Substitutions in an antibody Fv against a Streptomyces HEAT repeat protein

The target was a HEAT repeat domain-containing protein from Streptomyces.

Target sequence, possibly a single domain of the protein: MTSNAGTEPRTDRTGPDRSASMRDAVSDSWSVRAAAGRRLAADAEVPEVAVVLGRLLLDAHNTFVTRETAEALLLRGDVPGLRLVLAALATADAQSGDQIQSAILNVCEQSREDIERLSELAAALVPDRDAGVREEARGLLGPGR

Starting Fv, with heavy chain (HC) and light chain (LC) each numbered sequentially: VH: QVQLQESGAEVMKPGASVKISCKATGYTSKHSATEWMKQRPGGGLEYIGEIYADIGFTYYNEKFKGKATFTADTSSNTAYMQLSSLTSEDSAVYYCARISLLYGYWGQGTTLTVSS VL: DIELTQSPATLSVTPGDSVSLSCRASQSVHLSLHWYQQKSHEPPRLLIKYASQLLSGIPSRFSGSGSGTDFTLSINSVETEDFGMYFCGQTKGGSKTFGGGTKLEIK

Predicted starting complex, target first:
């Protein structure tokens, strides 16, 4: 069972980077999982990557992984990144939820321009099909802002 | 500078309906919502709901479903709240607010008195 | 329904005193707790968003702390313009509720 058949067609440069990050996302080391979250955020629109990012946002063992993954997704500055963060926030326990909201404040609410972008992104998610995402998006838009 | 001007005070009989307006002047973000709040004398604030006029989306707090109805006229930059089947429990000051980028903009409040 | 309980209902102080106002949530609202000031016959004014972020133009004597269920608004060296009503409000998950308020009045 040691055949090397089929080694020719694949390129290693793009595939190994994502594949390595996907493996790192289940490492026993929280720092390795956090680094994977940061790297995988760029591929948030890939369905299998989005599933892994959702798990890292709700990391069972260390909310630093939660925080780093959320910040990386938010730094994308787009609706797909924010949507994953809000979907996770909708089901987060107290500690994970605190870290996710801190990430939003740190990345998205440090300047007038940040707040303006956040408002636009959140408004796009108000009609989202998922109830949790809708409710969290409305929460970000808050009264008397 | 943005200002929100609400319609004037209303004195209504039980069972009637009333429509409160909230006109924004000055620059407003096209993505901002108009939110509505109720405050009875000596009481805290109650959130009624919100309308996103640019996308036609409304949300009502469950307590106010059937009581409040939101509409908007984007050409005049005016949001409306209709309160139906008025009772004395509806006597309050009603505020509109626009969600904005850095600061909230609040109307001056509309006092509604429902008396027999 | 997330209930916010403010205490005390009334604080009577002399200008220059430092005070703390409490807001307790019936379940975690994470950081989505905001503080408002309301003077007589005026709409509320947002002072602090997300537990601790002071809005531009609000004096630095105001500060906020807390997360989850227990939140505090602190005023160092109360000034005469600070008297009025203070409300907490939460926006977790589209739920939007307010506390009953704390009246800050001159002793």
């Amino acid at each position: 069972m040691t055949s090397n058949a089929g080694t020719e067609p694949r390129t290693d440069r793009t595939g190994p980077d994502r594949s390595a990050s996907m493996r790192d996302a289940v490492s026993d080391s929280w720092s390795v999982r956090a680094a994977a979250g940061r790297r995988l955020a760029a591929d948030a629109e890939v369905p299998e990557v989005a599933v892994v990012l959702g798990r890292l946002l709700l990391d069972a063992h260390n909310t630093f992984v939660t925080r780093e993954t959320a910040e990386a997704l938010l730094l994308r500055g787009d609706v797909p990144g924010l949507r994953l963060v809000l979907a996770a926030l909708a089901t987060a326990d107290a500690q994970s939820g605190d870290q996710i909201q801190s990430a939003i404040l740190n990345v998205c609410e440090q300047s007038r321009e940040d707040i303006e972008r956040l408002s636009e992104l959140a408004a796009a998610l108000v009609p989202d099909r998922d109830a949790g995402v809708r409710e969290e998006a409305r929460g970000l838009l808050g009264p008397g802002r | 500078q943005v200002q929100l001007q609400e319609s004037g005070a209303e004195v209504m009989k039980p069972g009637a309906s009333v429509k409160i307006s909230c006109k924004a002047t000055g620059y407003t973000s096209k993505h901002s919502a108009t939110e509505w709040m109720k405050q009875r004398p000596g009481g805290g604030l109650e959130y009624i709901g919100e309308i996103y006029a640019d996308i036609g989306f409304t949300y009502y707090n469950e307590k106010f479903k059937g009581k409040a109805t939101f509409t908007a006229d984007t050409s005049s930059n005016t949001a409306y709240m209709q309160l139906s089947s008025l009772t004395s429990e509806d006597s309050a000051v009603y505020y509109c607010a626009r969600i904005s980028l850095l600061y909230g903009y609040w109307g001056q409040g509309t006092t509604l008195t429902v008396s027999s | 329904d997330i209930e916010l309980t403010q205490s005390p209902a009334t604080l009577s102080v002399t200008p220059g005193d430092s005070v703390s106002l409490s807001c307790r949530a019936s379940q975690s609202v994470h950081l989505s707790l905001h503080w408002y000031q309301q003077k007589s016959h005026e709409p509320p004014r947002l002072l602090i968003k997300y537990a601790s972020q002071l809005l531009s133009g609000i004096p630095s004597r105001f500060s906020g702390s807390g997360s989850g269920t227990d939140f505090t608004l602190s005023i160092n060296s109360v000034e005469t313009e600070d008297f009025g009503m203070y409300f907490c409000g939460q926006t977790k998950g589209g739920s939007k509720t307010f506390g009953g308020g704390t009246k800050l009045e001159i002793k």

All structures and outcomes below were predicted by a structural model and have not been verified by measurement.

Mutant 1. HC E35L, in CDR-H1, was predicted to diminish binding greatly relative to the starting design. The glutamate had only grazed target L141, G142 and P143, and with leucine the Fv could not be placed reliably on the target. Such faint contacts did not explain so large a loss. This position usually faces the junction of the two variable domains, so the glutamate may have helped to shape the binding site.

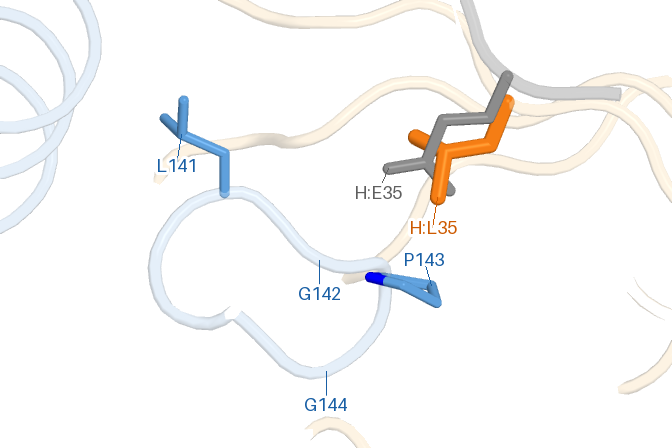
HC E35L beside target L141, G142, P143 and G144, with the old side chain in gray, the new one in orange and target residues in blue. Each close-up shows one of several predicted models, with close polar atoms joined by dashes; the discussion ignores those that don't recur across predictions.

Mutant 2. HC H31Y in CDR-H1, HC F57Y in CDR-H2 and LC G94L in CDR-L3 together made a much poorer predicted binder. HC H31 had rested against target E120 and A123, and HC F57 against target V126. The backbone of LC G94 had hydrogen-bonded to the backbone of target E135 and to target R138. No dependable complex emerged for the mutant. All three substitutions added bulk at existing contacts, so crowding was plausible, although none could be blamed individually.

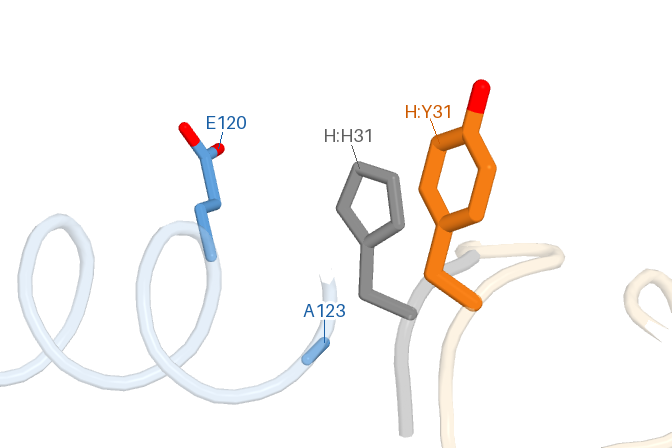
HC H31Y near target E120 and A123, with the mutant overlaid on the earlier design's pose.

Mutant 3. Combining HC L102M in CDR-H3 with LC G93R and G94D in CDR-L3 was predicted to impair binding. HC L102 had lain against target R112 and I115, while LC G93 had brushed target E135 and E136, next to the hydrogen bonds of LC G94. The new contacts were too uncertain to read. Replacing consecutive glycines may have restricted the loop, and the aspartate would have brought a negative charge close to target E135.

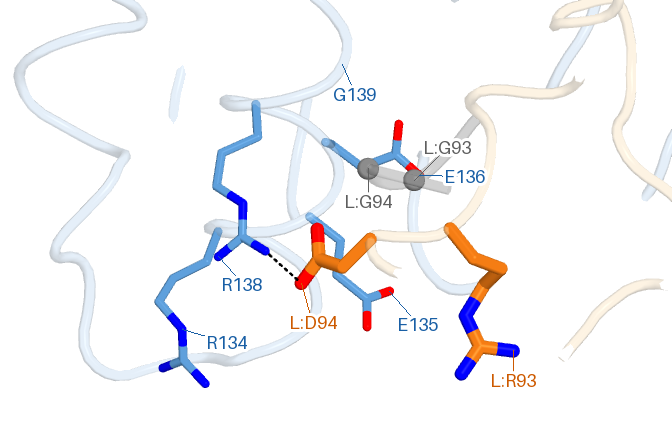
LC G94D and G93R with target R134, E135, E136, R138 and G139.

Mutant 4. HC L102G, with LC H30K and L31R in CDR-L1, was predicted to destabilize the complex severely. LC H30 had contacted target A94, G97 and Q101 and hydrogen-bonded to target D98 and the A94 backbone. LC L31 had met target Q101 and S102, with a hydrogen bond from its backbone to the glutamine. The model found no convincing arrangement for the mutant. Glycine removed the side chain that had reached target R112 and I115, and long, flexible cations may have been poor replacements for the fitted CDR-L1 residues.

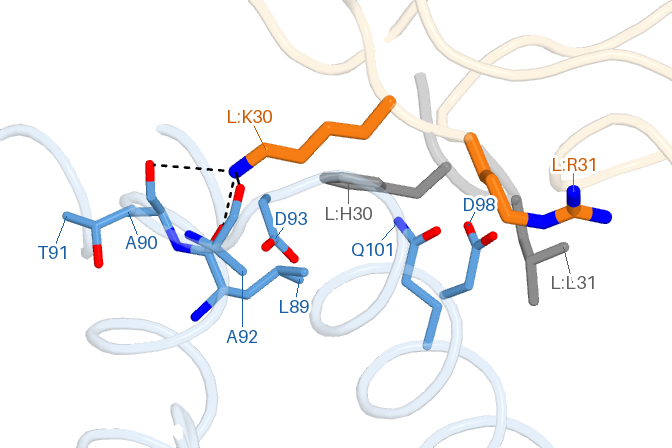
LC H30K and L31R with target residues L89 to D93, D98 and Q101.

Mutant 5. HC I55L, in CDR-H2, left predicted binding essentially unchanged. Isoleucine had leaned on target P127, whereas leucine reached target A123. Elsewhere, HC Y52 lost contact with target V126, and LC T91 lost both its packing and its hydrogen bond with target G139. The position appeared to tolerate either aliphatic shape, but the exchange offered no net gain and was not kept.

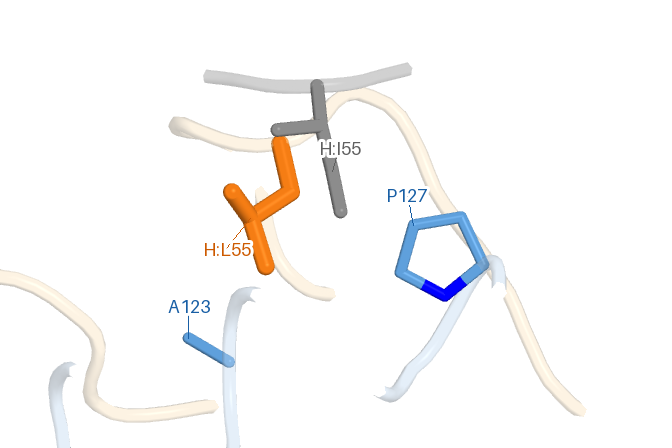
HC I55L with target A123 and P127.

Mutant 6. LC G93D alone gave a far poorer predicted binder. The glycine had made only glancing contact with target E135 and E136, and the aspartate mutant had no trustworthy bound structure. CDR-L3 may have needed the small size or backbone freedom of glycine here. A carboxylate beside two target glutamates could have added electrostatic repulsion.

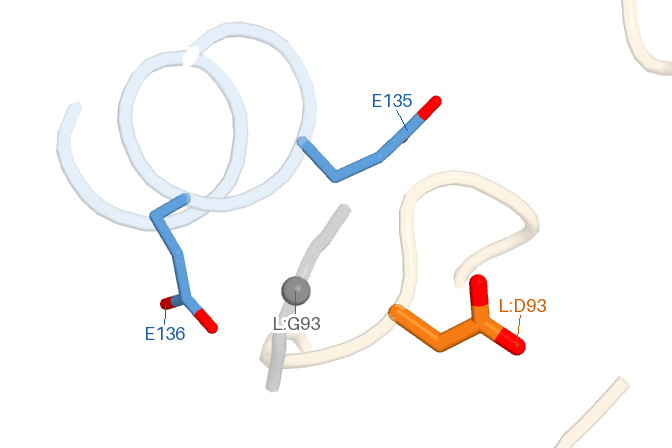
LC G93D next to target E135 and E136.

Mutant 7. HC Y59D in CDR-H2, LC Y50F in CDR-L2 and LC K96N in CDR-L3 were jointly predicted to impair binding heavily. HC Y59 had packed against target R138. LC Y50 had contacted target L105 and hydrogen-bonded to target R145 and the L140 backbone. LC K96 had touched target P143 while holding its positive charge near target R138. The mutant's position on the target was unresolved. Any relief of charge repulsion may have been outweighed by losing the HC Y59 ring or the LC Y50 hydroxyl, but these effects were not separated.

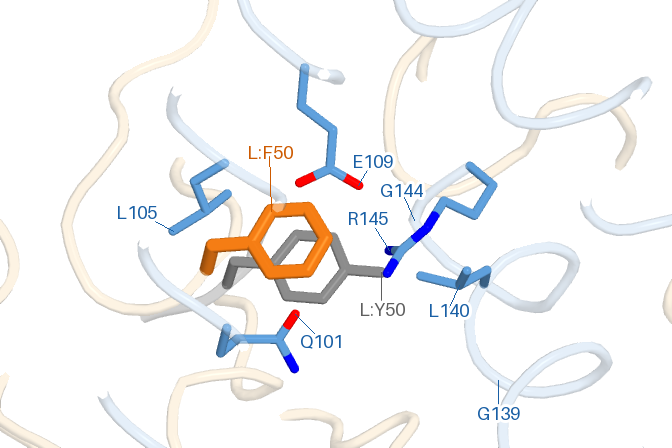
LC Y50F among target Q101, L105, E109, G139, L140, G144 and R145.

Mutant 8. With HC Y52A in CDR-H2, HC L101I in CDR-H3 and LC G93L, predicted binding diminished sharply. HC Y52 had covered target V126 and L141, HC L101 had met target S119, and LC G93 had skirted target E135 and E136. No reliable new contacts could be assigned. Removing an aromatic ring from a hydrophobic patch, branching a side chain next to the CDR-H3 backbone and replacing the glycine were all possible causes.

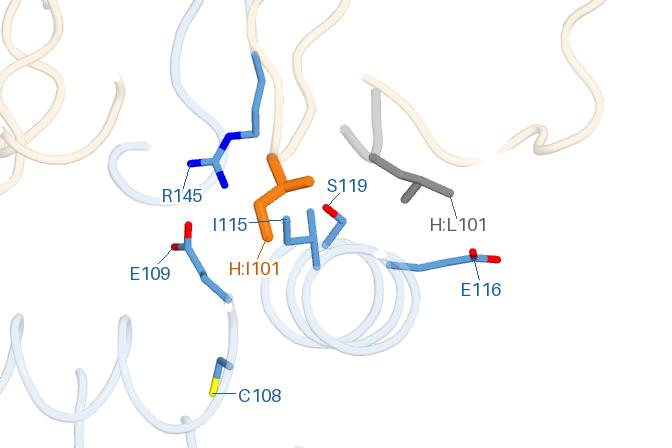
HC L101I overlaid on the earlier design's pose, with target C108, E109, I115, E116, S119 and R145.

Mutant 9. The Fv carrying HC Y52F, LC S28T in CDR-L1 and LC K96V was a poorer predicted binder. LC S28 had scarcely reached target A94, whereas HC Y52 had packed against target V126 and L141, and LC K96 against target P143. The mutant could not be modelled in complex with confidence. Phenylalanine kept the ring and valine removed the charge near target R138, so the old contacts offered no clear explanation. The starting Fv remained the best design so far.

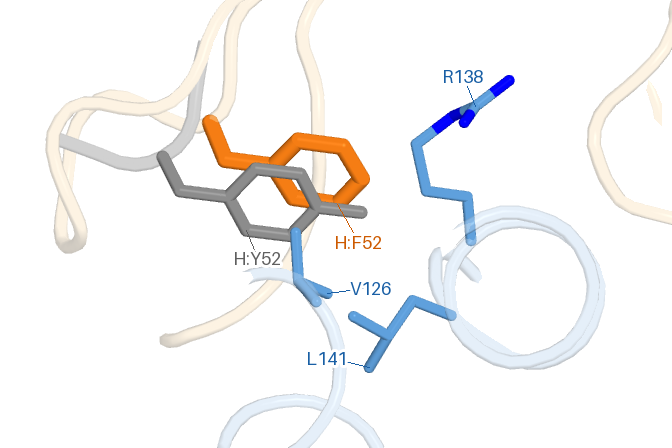
HC Y52F with target V126, R138 and L141.

Mutant 10. LC K49W, in the framework just before CDR-L2, was predicted to boost binding greatly. Lysine had only skimmed target E109 and I115, but tryptophan packed against target L105, E109 and R145. Its broad ring probably suited a surface formed by a leucine and the aliphatic parts of two charged side chains. LC Q53 also gained contact with target L105, and LC L55 with target R145. In exchange, LC Y50 lost its contact with target L105 and its hydrogen bond to target R145, and HC I99 left target G142. This mutant became the best design so far.

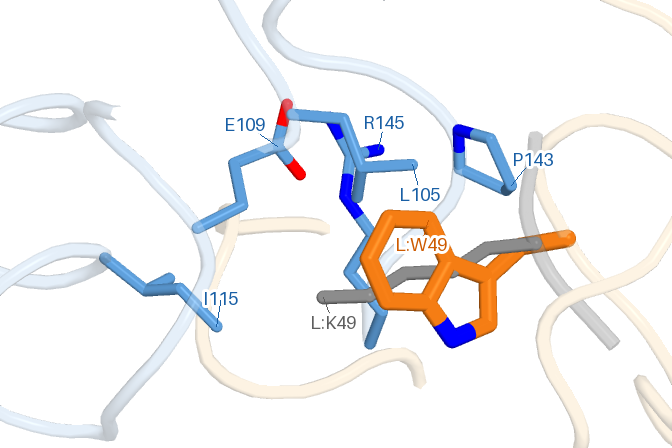
LC K49W with target L105, E109, I115, P143 and R145.

Mutant 11. Added to the LC K49W design, HC L101M, LC S32Y in CDR-L1 and LC G93R were predicted to destabilize the complex greatly. In that design HC L101 had contacted target L118, S119 and L141 and shared a backbone hydrogen bond with target R145. LC S32 had hydrogen-bonded to target Q101 through both backbone and side chain, and LC G93 had still lain at the edge of target E135 and E136. No credible binding mode was found. Tyrosine may have been too large to replace the serine, and loss of the glycine was again a suspect.

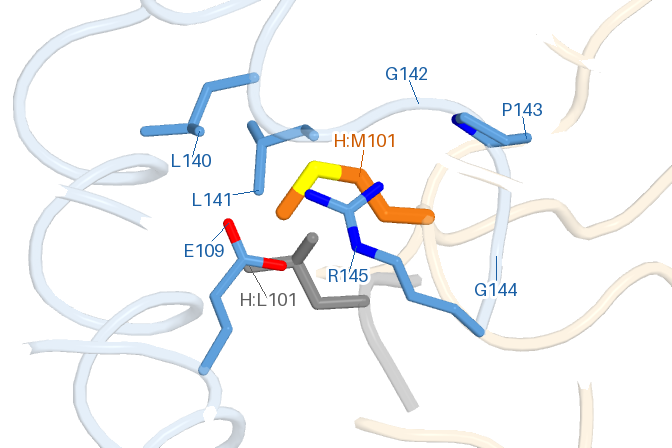
HC L101M superimposed on the earlier design's pose, with target E109 and L140 to R145.

Mutant 12. HC H31N alone made a much poorer predicted binder than the best design so far. Histidine had packed against target E120 and A123, while the smaller asparagine made only marginal contact with them and with target L141. Contacts were also lost between HC L102 and target E116, LC L46 and target P143, and LC L55 and target R145. HC E35 and LC T91 gained contact with target P143, and LC W49 with target I115. These mixed changes did not readily account for the size of the loss.

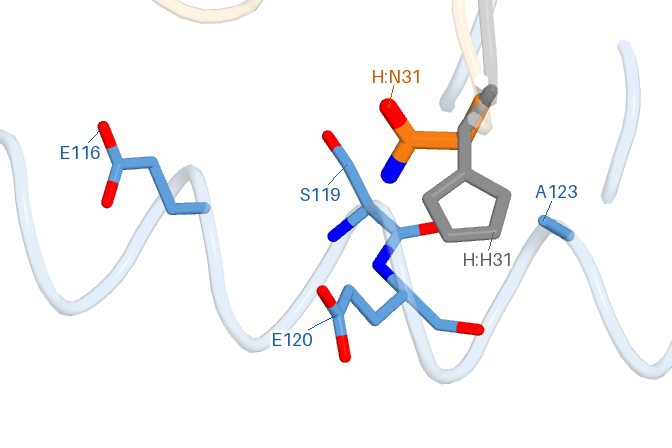
HC H31N with target E116, S119, E120 and A123.

Mutant 13. HC H31N, HC L101A and LC G94A together were predicted to improve binding over the LC K49W design. This time HC N31 packed against target A123. HC A101 gave up the leucine's contact with target L118 but retained target S119 and L141, and its backbone bonded to that of target L141 instead of R145. LC A94 packed against target E135 in place of the backbone hydrogen bond, and kept its bond to target R138. Elsewhere, HC G104 gained a backbone hydrogen bond with target G144, HC I99 regained target G142, and HC I55 shifted from target V126 to P127. LC K96 no longer sat near target R138, and LC L46 lost target P143. A smaller CDR-H3 side chain may have let the Fv settle in a way that accommodated the asparagine, but neither alanine was tested alone. All three substitutions were carried forward.

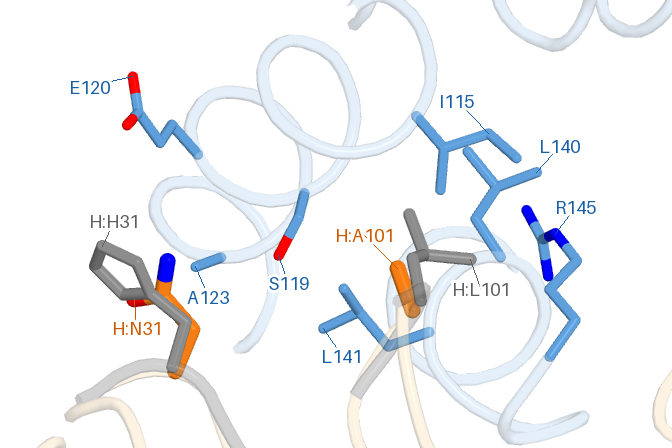
HC L101A and H31N with target I115, S119, E120, A123, L140, L141 and R145.

Mutant 14. HC Y103D and G104T in CDR-H3, with LC Y50W, were predicted to stabilize the complex relative to mutant 13. LC Y50 had by then only brushed target E109, G139, L140 and P143, whereas tryptophan packed against target Q101, I104, L105 and L140. HC T104 used its side chain to bond to the target G144 backbone, replacing the glycine's backbone bond. HC D103, like the tyrosine, stayed peripheral near target G144 and R145. HC Y52 gained target R138, HC I55 regained target V126, and HC I99 moved from target G142 to P143. HC A101 lost target S119, and HC L102 lost a backbone hydrogen bond to target R112. Better coverage of a largely hydrophobic patch by the indole was a plausible contribution, though it was not isolated. All three substitutions were kept.

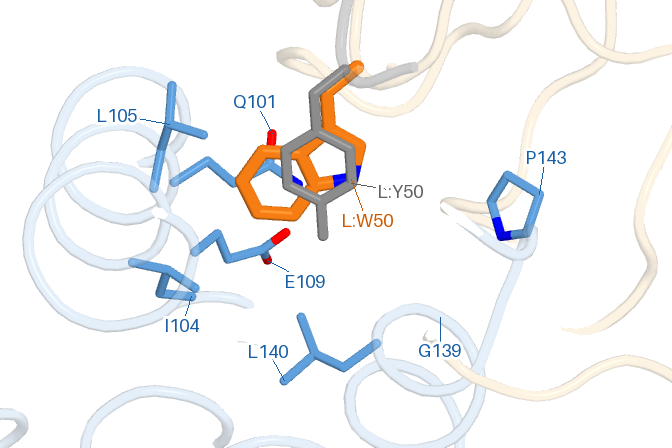
LC Y50W among target Q101, I104, L105, E109, G139, L140 and P143.

Mutant 14 was the best design overall, a far better predicted binder than the starting Fv, with a confidently modelled interface. It carried HC H31N, L101A, Y103D and G104T, and LC K49W, Y50W and G94A.

Final sequences: VH: QVQLQESGAEVMKPGASVKISCKATGYTSKNSATEWMKQRPGGGLEYIGEIYADIGFTYYNEKFKGKATFTADTSSNTAYMQLSSLTSEDSAVYYCARISALDTYWGQGTTLTVSS VL: DIELTQSPATLSVTPGDSVSLSCRASQSVHLSLHWYQQKSHEPPRLLIWWASQLLSGIPSRFSGSGSGTDFTLSINSVETEDFGMYFCGQTKGASKTFGGGTKLEIK

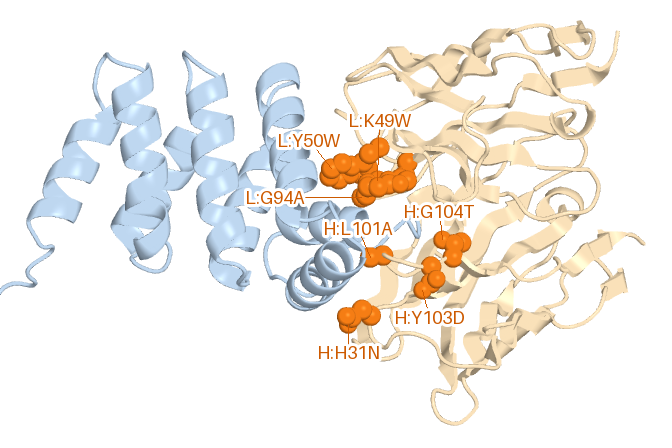
The whole final complex, with the target in pale blue, the binder in pale orange and side chains that differ from the start as orange spheres.

The predictions favored large aromatic side chains at LC 49 and 50, over the surface around target L105, with tryptophan at LC 49 the only gain traced to a single substitution. Along the target's C-terminal stretch, L141 to R145, they favored small CDR-H3 residues that hydrogen-bonded to its backbone: HC S100, A101 and T104. Beside these, HC L102 supplied aliphatic packing against target R112, I115 and E116.

The favored interface also retained a salt bridge from HC E50 to target R138, surrounded by HC Y47, Y52, F57 and Y59, and an aliphatic residue at HC 55 near target A123, V126 and P127. LC L31 and S32 held target Q101 through hydrogen bonds, LC S67 bonded to target D98, and LC K92 paired with target E136.

The predictions argued against replacing HC E35 with leucine or giving LC G93 a side chain, although only aspartate was tested alone there. Evidence against residues larger than alanine at LC 94, bulky or cationic replacements in CDR-L1, and removal of CDR-H2 rings came only from combined substitutions. HC H31N was strongly disfavored alone yet belonged to an improved combination, so the predictions supported it only together with HC L101A and LC G94A.